The target is a helix-turn-helix transcriptional regulator from Lactococcus: MTKTKLQIMREKKGLTVRELAEKMSENRQWLGNYMAKIEAIEQGASIHCFSDYGIKHLAQVLGCSVDELVEEE

The starting binder is a nanobody (VHH): EVQLVESGGGLVQPGGSLRLSCAASGFFFSWFYMSWVRQAPGKGLEWIGRINPIGSTKYNPSLQSLVTISRDNSKNTLYLQMNSLRAEDTATYYCARINIKGGRTSDYWGQGTTVTVSS

Computed backbone of the complex, before any changes:
């Protein structure tokens, strides 16, 4: 089973789903929402469940480009 | 439970237009790529196109002049607009949810709605 680009990059950085969500939130109040979206994307939902800003923020936290996170058609 | 229900099929004359709908439930519709696929009588499945959560589309090049895919995330509904219909467009039309993991397989399908193009 092939992993999504997000999962590959998260694992490459050695982060759990929770740790990535924590870096995204900076405020624990939104942690559950970020975790749910990250988990869904890793199970086959679109990364576009995040806004454009959210995708750029993911790329910043993971130290990669947006193109490395968005699945090609 | 994930459900996809197509509607809007029927009999249409050549040159006519038809808009199909797909009502989605049981999942966060706005988080998923969606697709339309058709199957003409006695033929295999033919991919029509897909749409991502924010409205970006890709189409089968042989059909792109015929079809427009859209979605309304507030209504959990996927649409297929078909124009200038021909007899060869007679088929059962399915909507499907795409699982983007591992190469974009369709993991859930509707039962289909039948379009017949005949004079």
């Amino acid at each position: 089973m092939t992993k999504t680009k997000l999962q590959i990059m998260r694992e490459k950085k050695g982060l759990t789903v929770r740790e990535l969500a924590e870096k995204m939130s900076e405020n624990r109040q939104w942690l559950g929402n970020y975790m749910a979206k990250i988990e869904a994307i890793e199970q086959g939902a679109s990364i576009h469940c995040f806004s454009d800003y959210g995708i750029k923020h993911l790329a910043q936290v993971l130290g990669c480009s947006v193109d490395e996170l968005v699945e090609e058609e | 439970e994930v459900q996809l229900v197509e509607s809007g099929g029927g009999l249409v004359q050549p040159g006519g237009s038809l808009r199909l709908s797909c009502a989605a439930s049981g999942f966060f519709f706005s988080w998923f790529y969606m697709s339309w696929v058709r199957q003409a009588p006695g033929k295999g499945l033919e991919w029509i196109g897909r749409i991502n959560p924010i409205g970006s589309t890709k189409y089968n090049p042989s059909l792109q002049s015929l079809v427009t895919i859209s979605r309304d995330n507030s209504k959990n509904t996927l649409y297929l607009q078909m124009n200038s219909l021909r007899a060869e467009d007679t088929a059962t039309y399915y909507c499907a949810r795409i699982n983007i993991k591992g190469g974009r397989t369709s993991d859930y399908w509707g039962q289909g709605t039948t379009v017949t193009v005949s004079s």

Residues are numbered sequentially along each chain, not by an antibody scheme. The site centers on target Q43 through S46, flanked by helical residues such as K37, A40 and H48 and by both chain ends, including the acidic E71–E73 tail. All structures are predicted, and every binding outcome is computed from them rather than measured. Each variant is compared with its parent, the best design so far.

## Variant 1: I54T

Binder I54, in CDR2, rests against target H48. The change is computed to be neutral, so the parent stays. Threonine only grazes H48, and binder R50 loses its salt bridge to target E73, suggesting that neither contact is decisive.

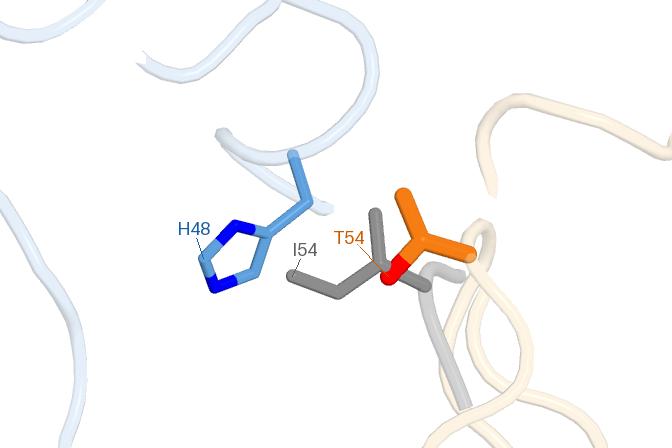
I54T beside target H48, with the old side chain gray, the new one orange and target residues blue. Each close-up shows one of several predicted models, with close polar atoms joined by dashes; only those that persist from model to model count as bonds in the text.

## Variant 2: F32Y, N99D, K101P

Binder F32 touches target A45, N99 hydrogen-bonds to the target Q43 backbone, and K101 lies against target M1, T4 and Q43. Together the changes are computed to be unfavorable and are dropped. No reliable pose emerges, and no single change can be blamed.

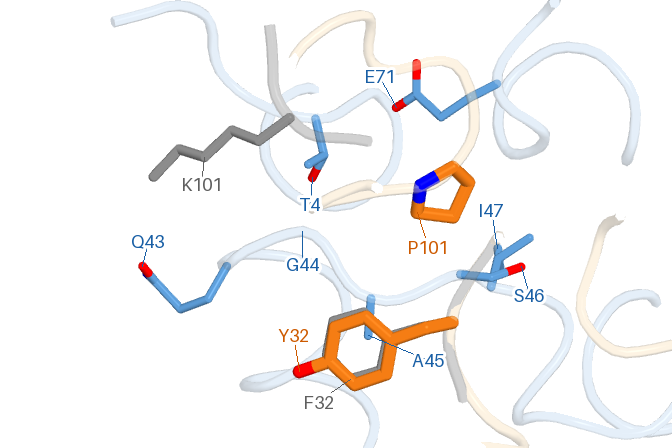
K101P and F32Y laid onto the parent's pose, near target T4, Q43 and A45.

## Variant 3: G102R

Binder G102, in CDR3, sits at the edge of target T2. The computed effect is neutral, and glycine stays. Arginine merely brushes target M1, so it probably finds little to grip.

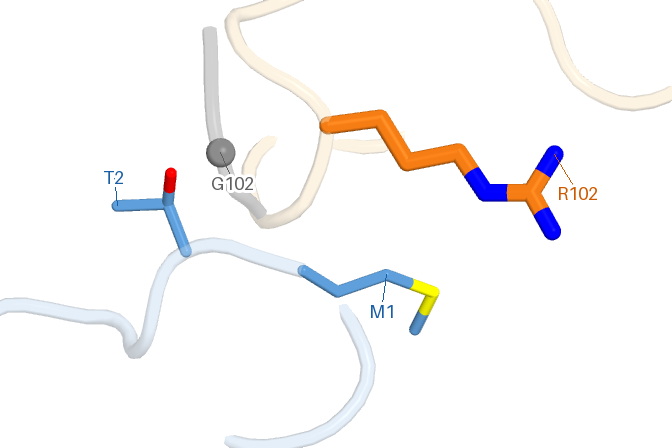
G102R near target M1 and T2.

## Variant 4: N99H

This change replaces the binder amide that bonds to the target Q43 backbone. It is computed to be unfavorable, leaving the parent in place. The complex cannot be modelled with confidence; a ring may not reproduce asparagine's hydrogen-bond geometry.

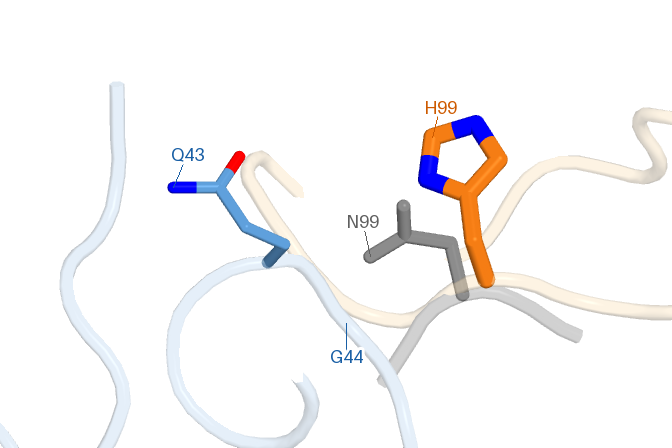
N99H beside target Q43 and G44.

## Variant 5: F32I, N52G, I54L

Binder F32 contacts target A45, while N52 skims target H48 and I54 rests on it. The combination is computed to be unfavorable and is set aside. Without a dependable pose, contacts cannot explain the loss.

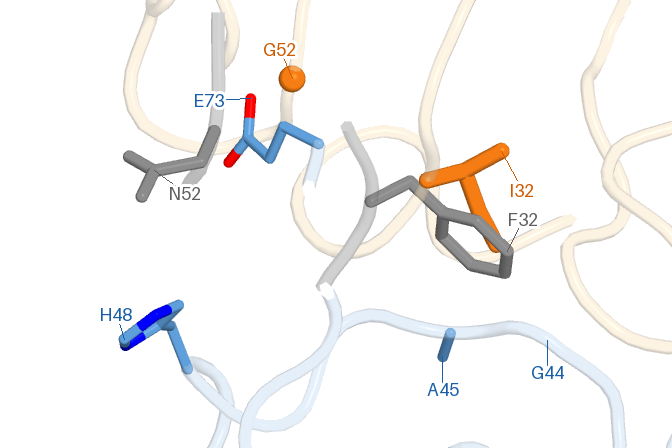
F32I and N52G with target G44, A45, H48 and E73.

## Variant 6: N99Y

Tyrosine now replaces binder N99, the partner of the target Q43 backbone. The computed result is unfavorable, so asparagine remains. As with histidine, the pose is uncertain, suggesting that this spot suits a compact polar group better than a ring.

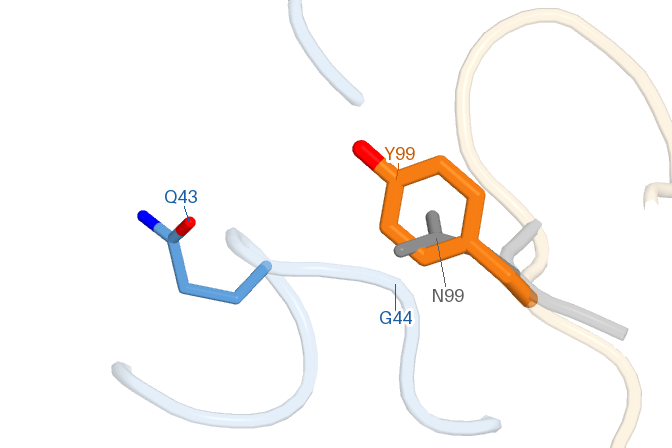
N99Y beside target Q43 and G44.

## Variant 7: F32W

Binder F32, in CDR1, lies on target A45. Tryptophan is computed to be favorable, and this variant becomes the parent. The larger ring covers target G44 as well as A45. Such small residues leave the backbone exposed, offering a surface that a broad side chain probably covers well.

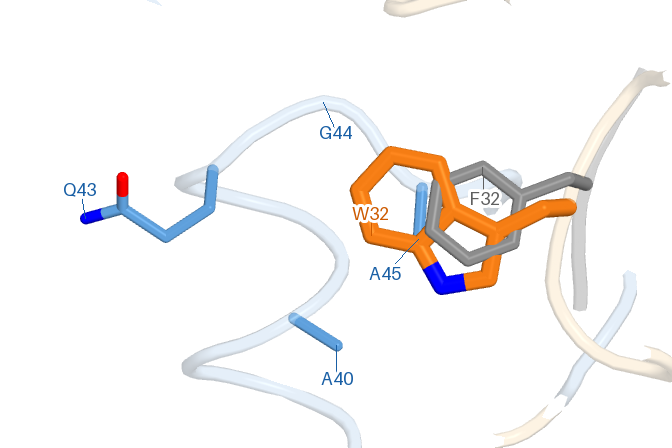
F32W with target A40, Q43, G44 and A45.

## Variant 8: W32Y, N52S, K101P

In the new parent, binder W32 covers target G44 and A45, N52 grazes target E73, and K101 meets target Q43. These changes are computed to be strongly unfavorable and are discarded. No trustworthy pose results. A smaller ring or proline's backbone constraint could contribute, but neither is isolated.

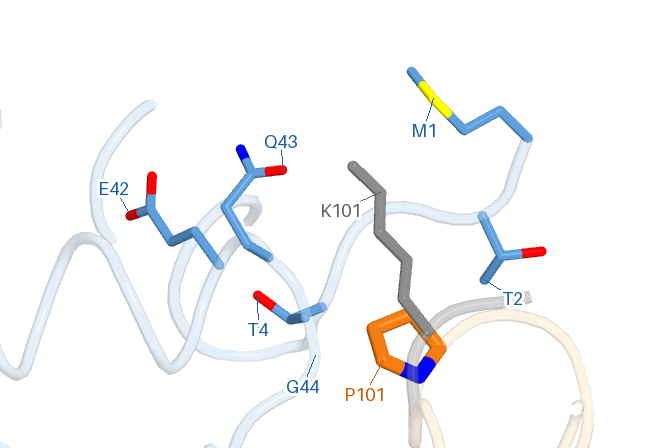
K101P near target M1, T4, Q43 and G44.

## Variant 9: W32E, Y33N, R104F

Binder W32 covers target G44 and A45, and Y33 touches target S46 and hydrogen-bonds to target E73. Binder R104 contacts E73 too, and bonds to the target E72 backbone. The set is computed to be strongly unfavorable, and the parent stands. The pose is unresolved; disturbing several contacts at once may be too costly.

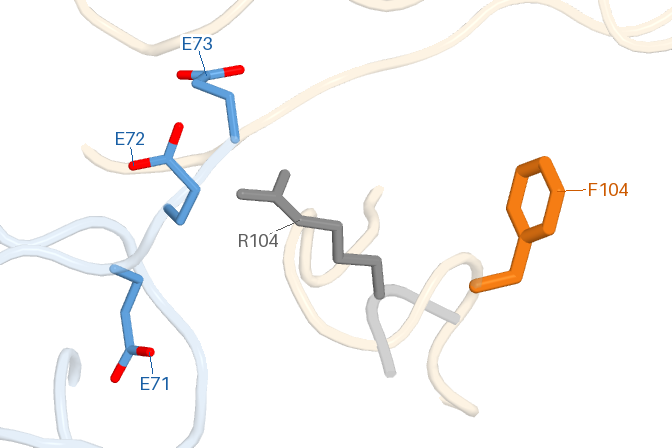
R104F laid onto the parent's pose, beside target E71, E72 and E73.

## Variant 10: W32V

Only binder W32, over target G44 and A45, changes here. Valine is computed to be strongly unfavorable, so tryptophan stays. No convincing pose is found, plausibly because a short, branched side chain cannot span this surface.

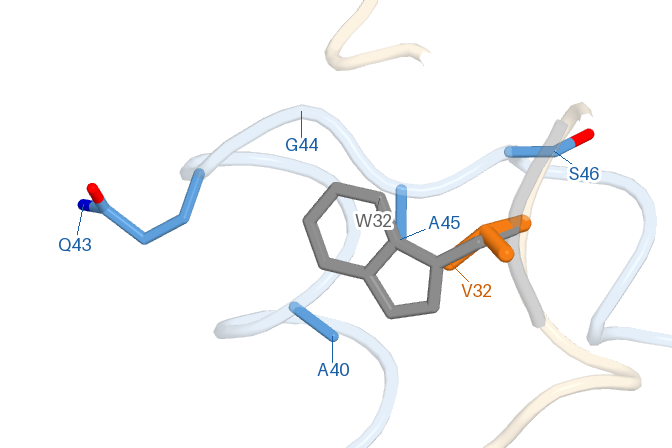
W32V with target Q43, G44, A45 and S46.

## Variant 11: I54T, I98L, R104L

Binder I54 and I98 lightly touch target H48 and G44, respectively, while R104 bonds to the target E72 backbone and lies against target E73. The trio is computed to be favorable and is carried forward. Binder T54 and L98 remain marginal contacts, and L104 keeps the E73 contact without the hydrogen bond. These contacts neither explain the gain nor assign it to one change.

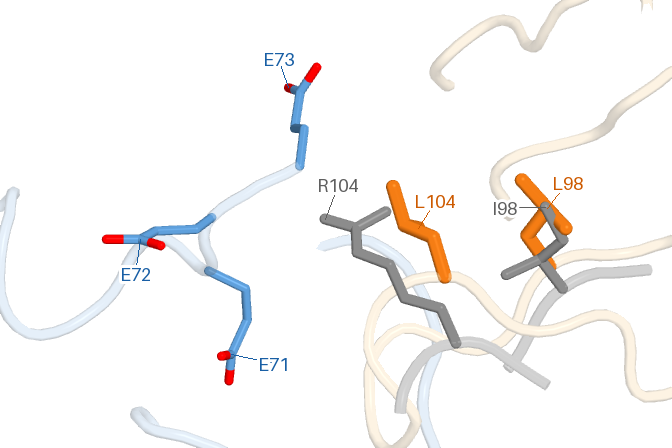
R104L and I98L, with target E71, E72 and E73.

## Variant 12: W32R, P53L, K101V

Binder W32 covers target G44 and A45, P53 meets target S46 and H48, and K101 spans target M1, T4, Q43 and G44. The variant is computed to be neutral and is not kept.

Arginine preserves the coverage and bonds to the target Q43 and G44 backbones, leucine adds target C49, and valine touches target T2 and T4. Binder K58 gains a salt bridge to target E73, while N99 loses contact with target G44. Gains and losses may cancel.

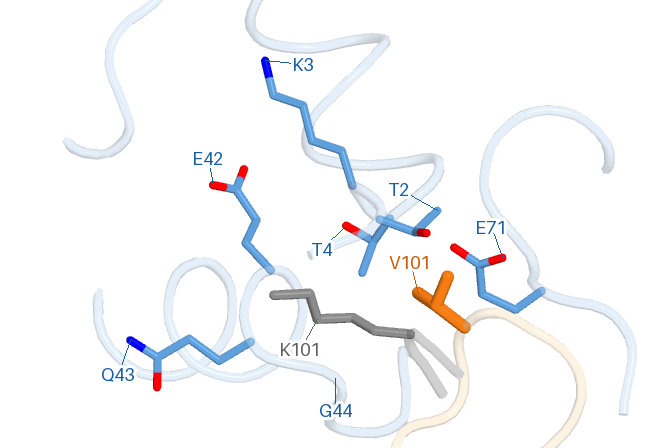
K101V near target T2, T4, Q43 and G44.

## Variant 13: R50H

Binder R50, in CDR2, forms a salt bridge with target E73. Histidine is computed to make little difference, and the parent is retained. It has no stable target contact, so the bridge appears dispensable, perhaps because water competes for both charges.

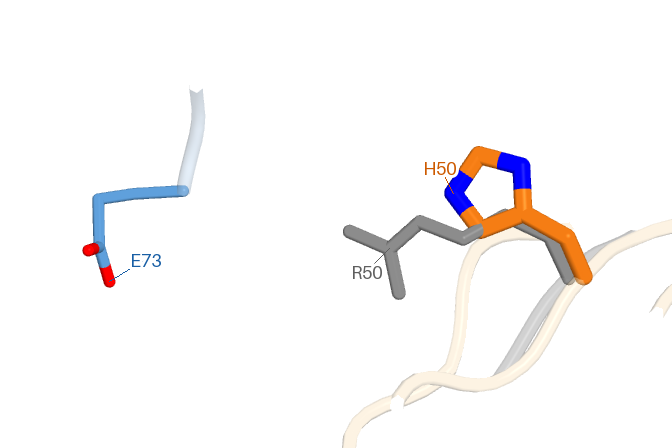
R50H and target E73.

## Variant 14: I100R

Binder I100 contacts target G44 and E71, pairing backbone to backbone with G44. The change is computed to be strongly unfavorable and is rejected. Arginine keeps those contacts and adds bonds to the target E71 and E72 backbones, but binder K101 loses target T4 and binder L104 loses target E73. Its length may displace its neighbors at a cost the new bonds cannot repay.

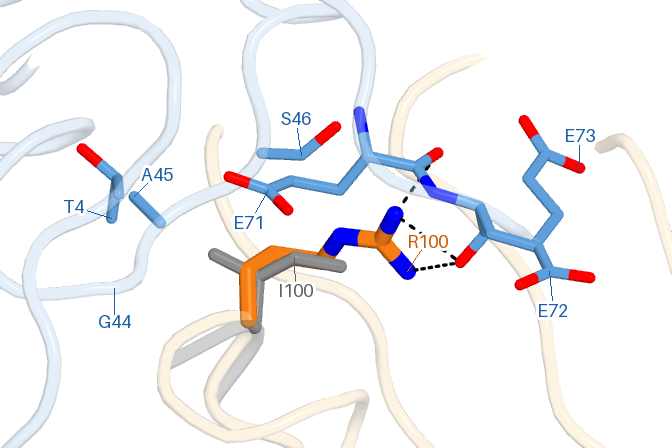
I100R among target T4, G44, E71, E72 and E73.

## Variant 15: L104R

Binder L104, against target E73, reverts to its starting identity. The reversal is computed to be unfavorable, so leucine stays. Arginine still touches E73 and bonds to the target E72 and E73 backbones, yet binder K101 loses target G44. This isolates a predicted benefit of leucine, which may let CDR3 sit better.

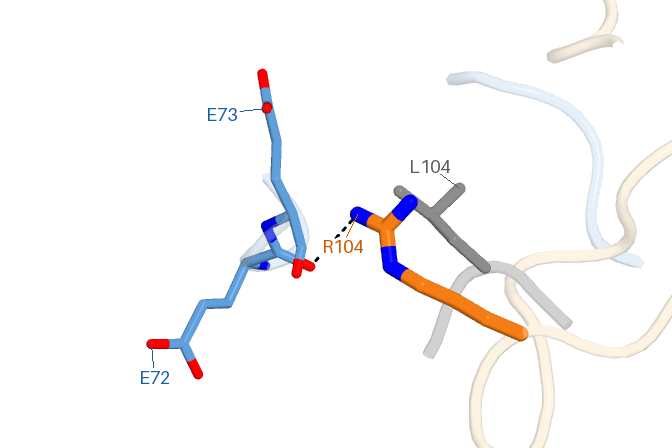
L104R beside target E72 and E73.

## Variant 16: K101S

Binder K101 stretches across target M1, T4, Q43 and G44. With serine, the computed outcome is strongly unfavorable, and lysine is kept. Only a bond to the target T2 backbone replaces those contacts. Since valine was tolerated alongside other changes, lost nonpolar surface may matter more than lost charge.

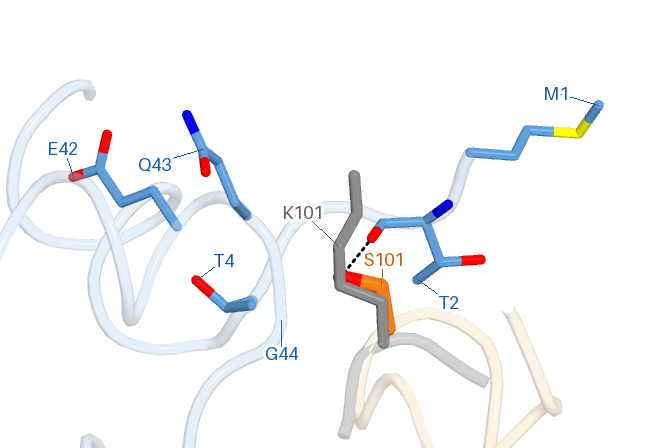
K101S near target M1, T2, T4 and Q43.

## Variant 17: P53V

Binder P53 sits against target S46 and H48. Valine is computed to be neutral and is not adopted. It holds only S46; binder W32 gains target Q43, while binder N99 loses target G44. Proline's ring seems nonessential.

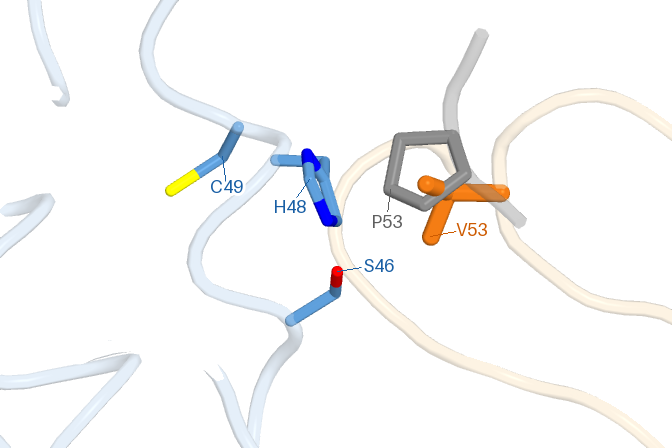
P53V with target S46, H48 and C49.

## Variant 18: F29I

Binder F29, in CDR1, has no lasting contact with the target. The change is computed to be favorable, giving a new parent. Isoleucine has none either, but binder W32 now reaches target Q43. The effect may be indirect, through the shape of the loop.

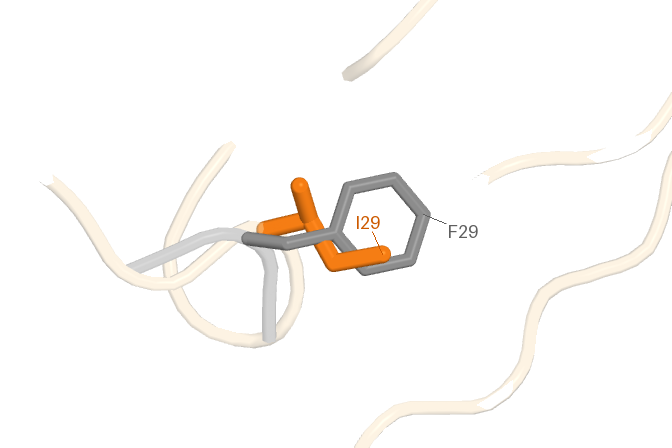
F29I, with no target residue close enough to draw.

## Variant 19: I100S

Binder I100 touches target G44 and E71 and shares a backbone bond with G44. Serine is computed to be neutral, so isoleucine remains. Serine keeps these contacts and adds a side-chain bond to the G44 backbone; binder P53 gains target C49, while binder W32 loses target Q43. Backbone pairing with a modestly sized side chain appears sufficient here.

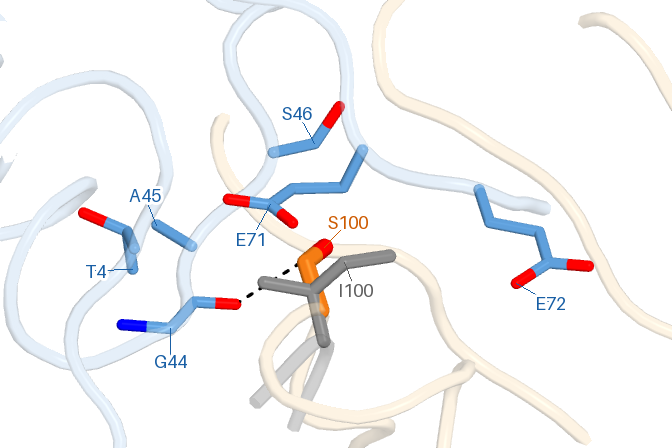
I100S near target G44, A45, S46 and E71.

## The resulting design

The best design carries F29I, F32W, I54T, I98L and R104L, and is computed to be far more favorable than the start, with a confidently predicted interface.

Its sequence is: EVQLVESGGGLVQPGGSLRLSCAASGFFISWWYMSWVRQAPGKGLEWIGRINPTGSTKYNPSLQSLVTISRDNSKNTLYLQMNSLRAEDTATYYCARLNIKGGLTSDYWGQGTTVTVSS

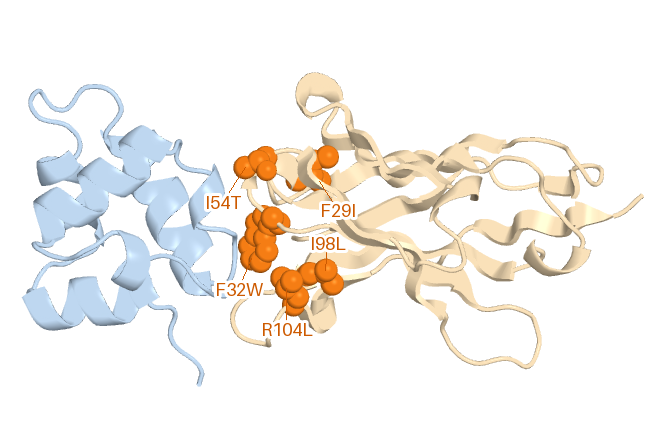
The final complex, with the target pale blue, the binder pale orange and side chains that differ from the start as orange spheres.

## What this target wants

The predictions favor a binder that grips the exposed backbone of target Q43 through S46. Binder W31 and I100 pair their backbones with target S46 and G44, respectively, and the compact amide of binder N99 bonds to target Q43. Binder W31 also lies against target A36, K37, A40 and C49, and Y33 links target S46 and E73, though neither aromatic is tested alone.

Around these anchors, the models prefer a large side chain at binder position 32, best tryptophan, and enough aliphatic surface at 101 to reach target T4. They accept isoleucine or serine at 100, and favor leucine at 104 and isoleucine at 29. Binder positions 50, 53, 54 and 102 tolerate the single changes tried.

The predictions argue against rings at binder position 99, valine at 32 and serine at 101. They also disfavor arginine at 100 or 104, despite the target's nearby acidic tail: there, added hydrogen bonds come with lost packing by neighboring residues and weaker predicted binding.